User: The target is an archaeal gamma carbonic anhydrase family protein: MPLIEYFGKLPKVHPKAYVSPNAFVSGSVELDEGASIFDYAVVRGDFSTIKIGKYSNIQDNCSVHAGVTPCIIGDYVTVGHGAVVHGATIGNYVIVGINSTVLDGAVIGDRCIIGAGAVVTPNTKIPSNSLVLGNPAKPVKELEERHIATIKLSAESYAELAQKYKQLLEGKK

The starting design is a 67-residue minibinder: DDEEDMELVAQDDDEDIRDLMHALLGVPYSEDGGGVSKEQVQRFRDWQIEHFRELVARKKAERRRRQ

How does it sit?

Reply: Binder helices 1 and 3 lie against the target helix carrying A149, T150 and L153, with salt bridges along the edges. Binder helix 2 reaches the target's strands around I95, I98 and K141. All structures and outcomes here are computed predictions, judged at the interface rather than measured.

User: The first step is D19I. The binder's D19, in helix 2, forms a salt bridge with the target's K141. I only want mutations predicted to improve binding. Does this qualify?

Reply: It qualifies; predicted binding goes up. I19 gives up the salt bridge and packs against the target's I113 and L131. Covering these nonpolar strand residues is probably worth more than the charge pair. D19I joins the baseline.

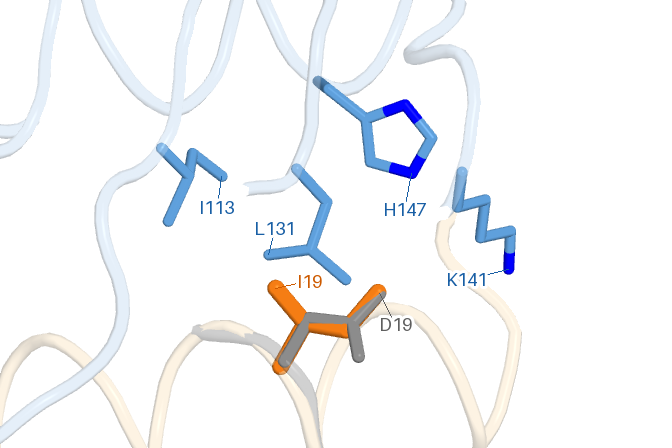
D19I near the target's I113, L131, K141 and H147, with the old side chain gray, the new one orange and target residues blue. Each close-up shows one of several predicted models, with close polar atoms joined by dashes; the text goes by what most predictions agree on, which may be fewer bonds.

User: V9 in binder helix 1 rests on the target's A149 and T150. What is the expected outcome of V9T?

Reply: Probably greatly diminished binding, so the baseline stays. The variant cannot be placed reliably on the target, leaving its contacts unknown. Threonine is about valine's size but trades a methyl for a hydroxyl, which may be costly to bury here.

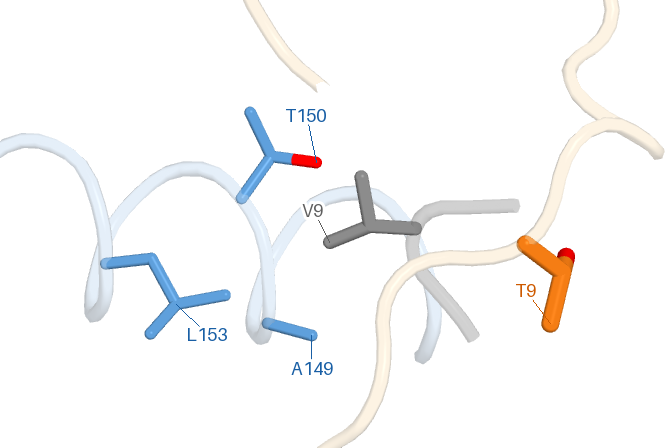
V9T laid onto the earlier design's pose, beside the target's A149, T150 and L153.

User: Binder loop residue D12 hydrogen-bonds to the target's T150, while F52 in helix 3 contacts T150, L153 and S154. Is predicted binding preserved, improved or reduced following D12L/F52L?

Reply: Improved, and both mutations enter the baseline. L12 packs against R146 and T150, while the smaller L52 keeps only L153. The binder's E4 also no longer sits near the target's like-charged E145. More nonpolar cover around T150 may help, but neither mutation can be credited alone.

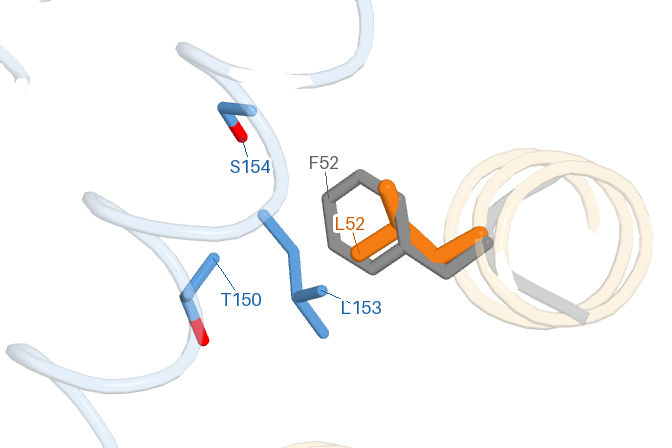
F52L with the target's T150, L153 and S154.

User: E31, in a binder loop, has no lasting contact with the target. Does E31P qualify as a predicted gain?

Reply: It doesn't; predicted binding is flat, and the mutation is left out. P31 makes no lasting contact either, and the loop apparently accommodates proline's rigid backbone.

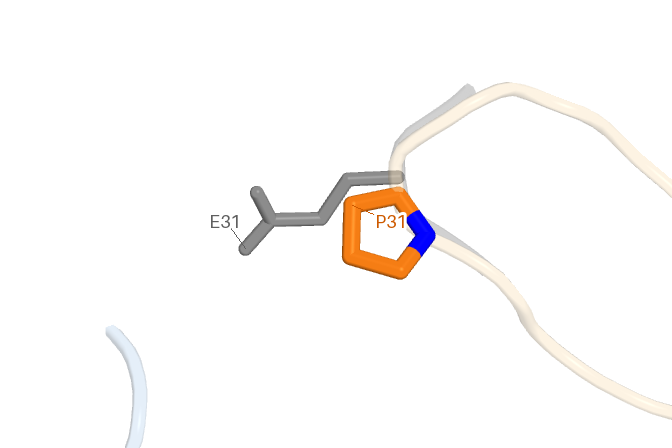
E31P, with no target residue close enough to draw.

User: L24 in binder helix 2 leans on the target's I95, and A61 in helix 3 lies off the interface. What should I expect from L24F/A61E?

Reply: Probably unchanged binding, so neither is kept. F24 retains I95 and reaches S154, while E61 stays clear of the target. The ring seems to fit without adding much.

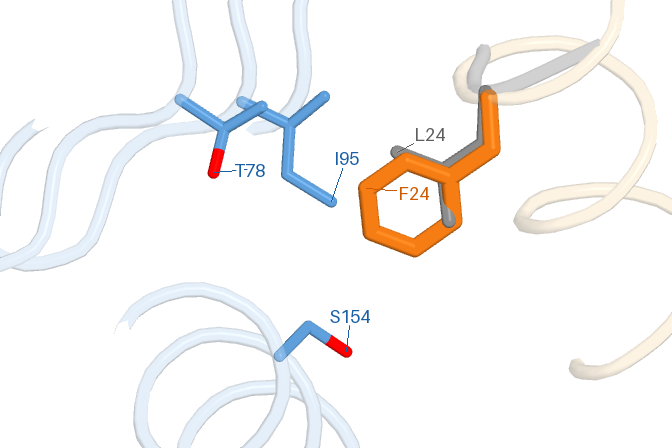
L24F with the target's T78, I95 and S154.

User: The binder's loop residue D13 now only grazes the target's R146. Does D13N preserve, improve or reduce predicted binding?

Reply: It preserves it, and the baseline keeps D13. N13 grazes R146 too. At that distance, the negative charge probably contributes little.

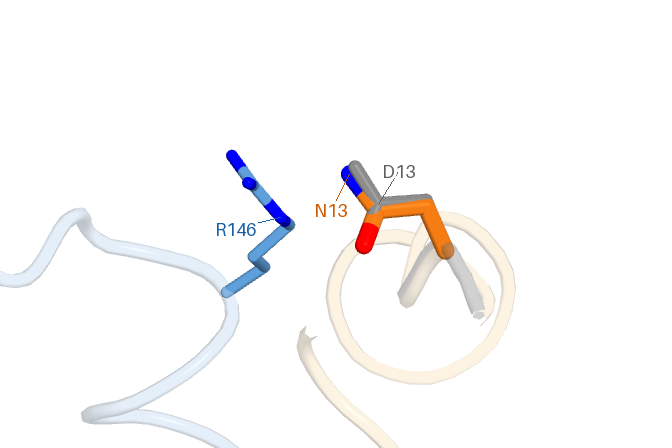
D13N with the target's R146.

User: L24F/Q40E changes the binder leucine on I95 along with a helix 3 glutamine away from the target. Does it make the cut?

Reply: No; modelled binding is level, and neither mutation stays. F24 touches the target's T78 as well as I95 and S154, and E40 makes no stable contact. The wider reach brings no evident benefit.

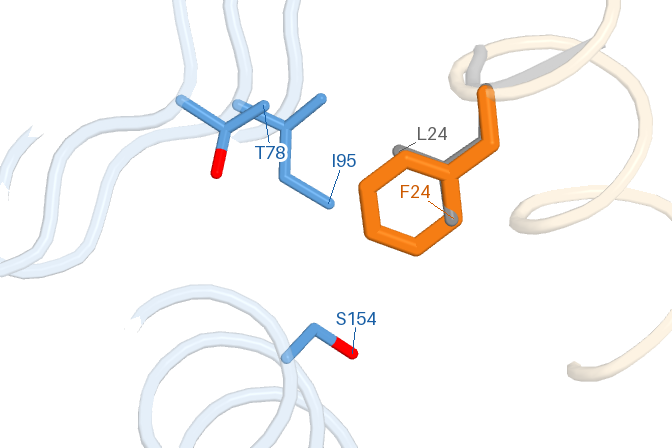
L24F beside the target's T78, I95 and S154.

User: L20 in binder helix 2 sits against the target's T150. What is the expected outcome of L20W?

Reply: Probably diminished binding, so L20 remains. W20 keeps T150 and adds I113 and I151, so the contacts alone don't explain the decline. The bulky indole may crowd the space between the target's helix and strands.

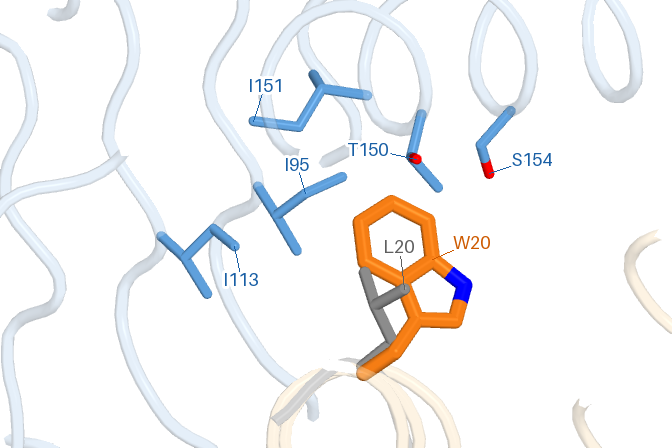
L20W among the target's I95, I113, T150, I151 and S154.

User: What about L24F alone, replacing the binder's contact with I95? Is predicted binding preserved, improved or reduced?

Reply: Preserved, with no change to the baseline. F24 again meets I95 and S154. This suggests that A61E and Q40E were not masking a benefit from the ring.

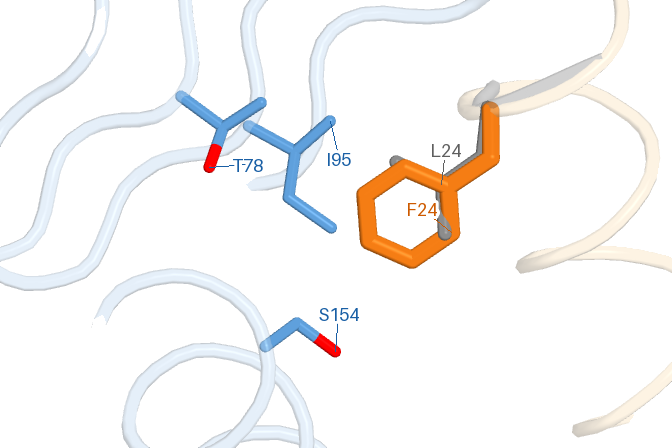
L24F on its own, with the target's T78, I95 and S154.

User: V56 in binder helix 3 just brushes the target's L153. Would V56W count as a predicted improvement?

Reply: It wouldn't; predicted binding drops sharply, and V56 stays. W56 finds no stable target contact. The binder's L12 loses T150, L55 loses L153, and D2 moves away from E156. Changes this widespread suggest that the large ring shifts how the binder's helices sit.

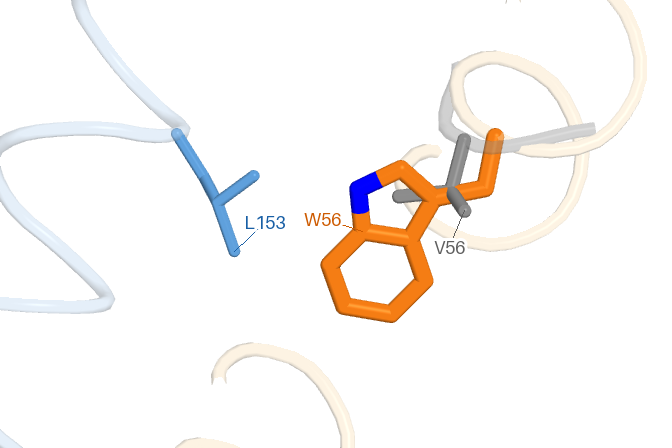
V56W with the target's L153.

User: E7 in binder helix 1 has no regular partner on the target, while E15 in helix 2 now forms a salt bridge with K141. What is expected of E7A/E15D?

Reply: Probably unchanged binding, and neither is adopted. A7 remains off the interface, and D15 keeps the salt bridge. The shorter acid apparently serves as well as the longer one.

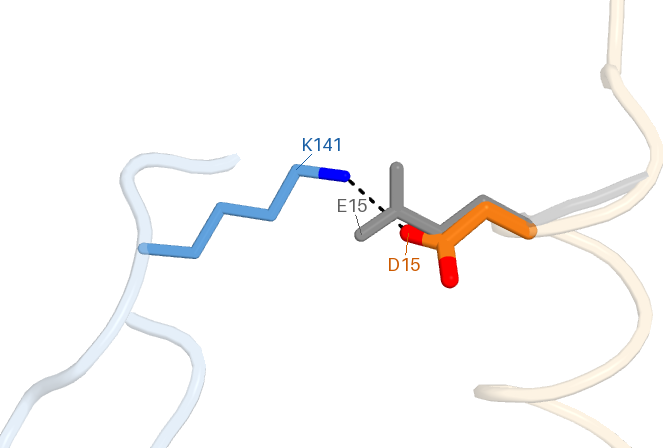
E15D with the target's K141.

User: The binder's L24 contacts I95, and its loop residue Y29 lies on the target's L133. Where does L24I/Y29F leave predicted binding?

Reply: Preserved, so the baseline holds. I24 and F29 keep the same partners. The tyrosine hydroxyl looks dispensable, as one might expect for a ring resting on leucine.

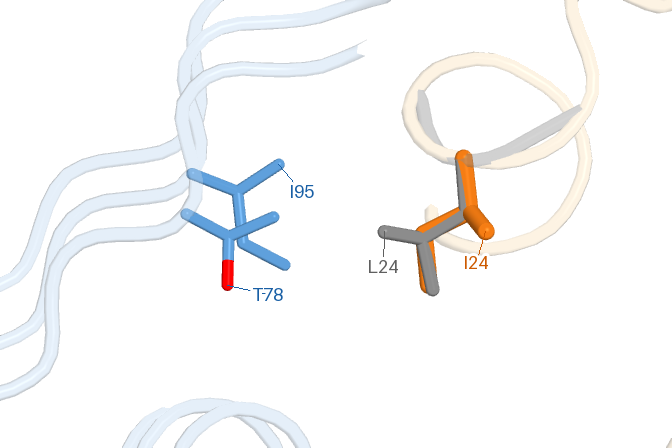
L24I with the target's T78 and I95.

User: M6 in binder helix 1 now packs against the target's L153, and E15 pairs with K141. Does M6E/E15Y qualify?

Reply: It doesn't; predicted binding falls steeply, and both are discarded. Neither new residue holds a target contact. The binder's D5 loses L153, V9 loses T150 and D2 leaves E156, though H51 gains packing against S157. A charge beside L153 may displace helix 1, but the salt bridge disappears too, so the cause cannot be separated.

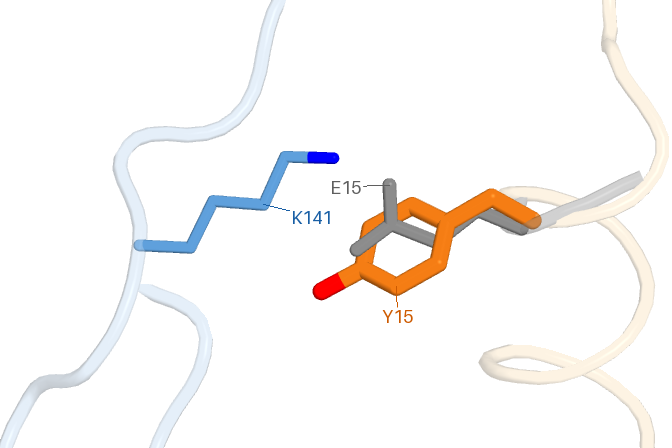
E15Y with the target's K141.

User: L24V/L55M alters the binder's contact with I95 and a helix 3 leucine spanning the target's L153, E156, S157 and E160. What is the likely outcome?

Reply: Probably unchanged binding, and the baseline keeps both leucines. V24 still reaches I95. M55 retains every partner except E160, and the binder's R58 also stops packing against E160. That packing appears to be peripheral.

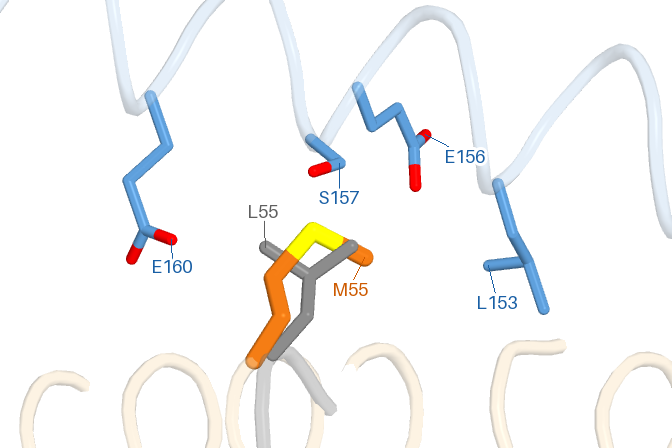
L55M with the target's L153, E156, S157 and E160.

User: M6P replaces the binder methionine on L153. Is predicted binding preserved, improved or reduced?

Reply: Greatly reduced, so M6 stays. P6 holds no target contact, the binder's D5 and L55 lose L153, and V9 loses T150. A salt bridge from D16 to K141 and packing of Q48 against L153 appear but don't compensate. Proline lacks a backbone hydrogen-bond donor and may distort helix 1.

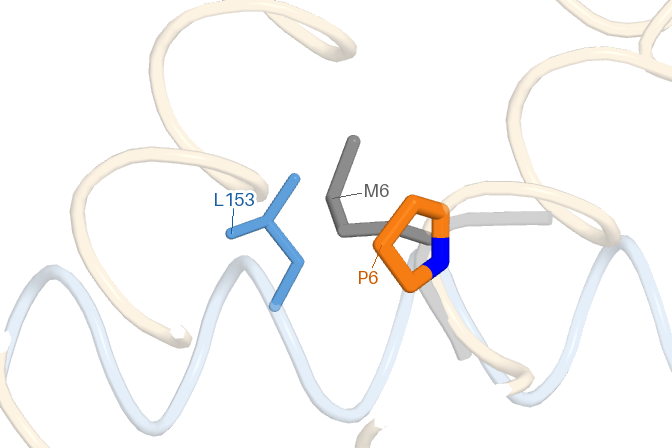
M6P with the target's L153.

User: M6L/L24F changes the binder residues on L153 and I95 together. Does it qualify as a predicted gain?

Reply: It doesn't; predicted binding is flat, and neither is carried forward. L6 only skims L153, while F24 contacts I95 and S154. Close packing from position 6 therefore seems optional. Taken with the glutamate and proline variants, this suggests that being nonpolar and helix-compatible matters more there.

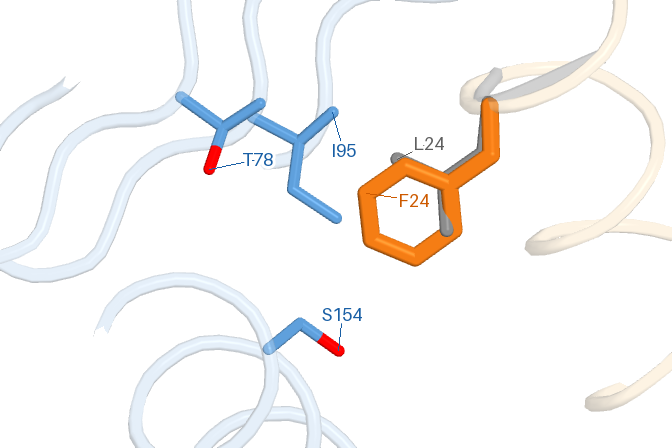
L24F from the M6L/L24F variant, with the target's T78, I95 and S154.

User: Which design comes out best, and what does this target want?

Reply: The best carries D12L/D19I/F52L, with a confidently modelled interface and far better predicted binding than the start: DDEEDMELVAQLDDEDIRILMHALLGVPYSEDGGGVSKEQVQRFRDWQIEHLRELVARKKAERRRRQ

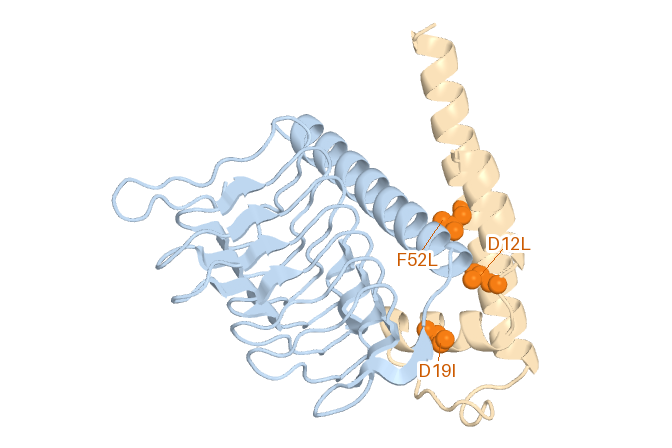
The final complex, with the target pale blue, the binder pale orange and side chains that differ from the start as orange spheres.

The predictions favor medium-sized nonpolar side chains over the target's helix and neighboring strands. The clearest cases are binder I19 on I113 and L131, and V9 on A149 and T150. Binder L12 and L20 also cover T150, while M6, L52 and L55 gather around L153, with L12 and L52 supported only as a pair. Binder position 24, on I95, accepts every nonpolar residue tried, and position 29 takes either tyrosine or phenylalanine against L133.

Polar contacts surround this core. An acid at binder position 15 pairs with K141, and D5, D16, R58 and K59 pair with the target's K152, R146, E160 and E156, respectively, though those four are untested. So are the hydrogen bonds from binder H22, A23 and H51 to A116, I98 and S157.

The predictions argue against threonine at binder position 9, tryptophan at 20 or 56, proline at 6, and the M6E/E15Y combination. Mutations away from the interface bring no predicted gain, and touching more target residues is not enough by itself.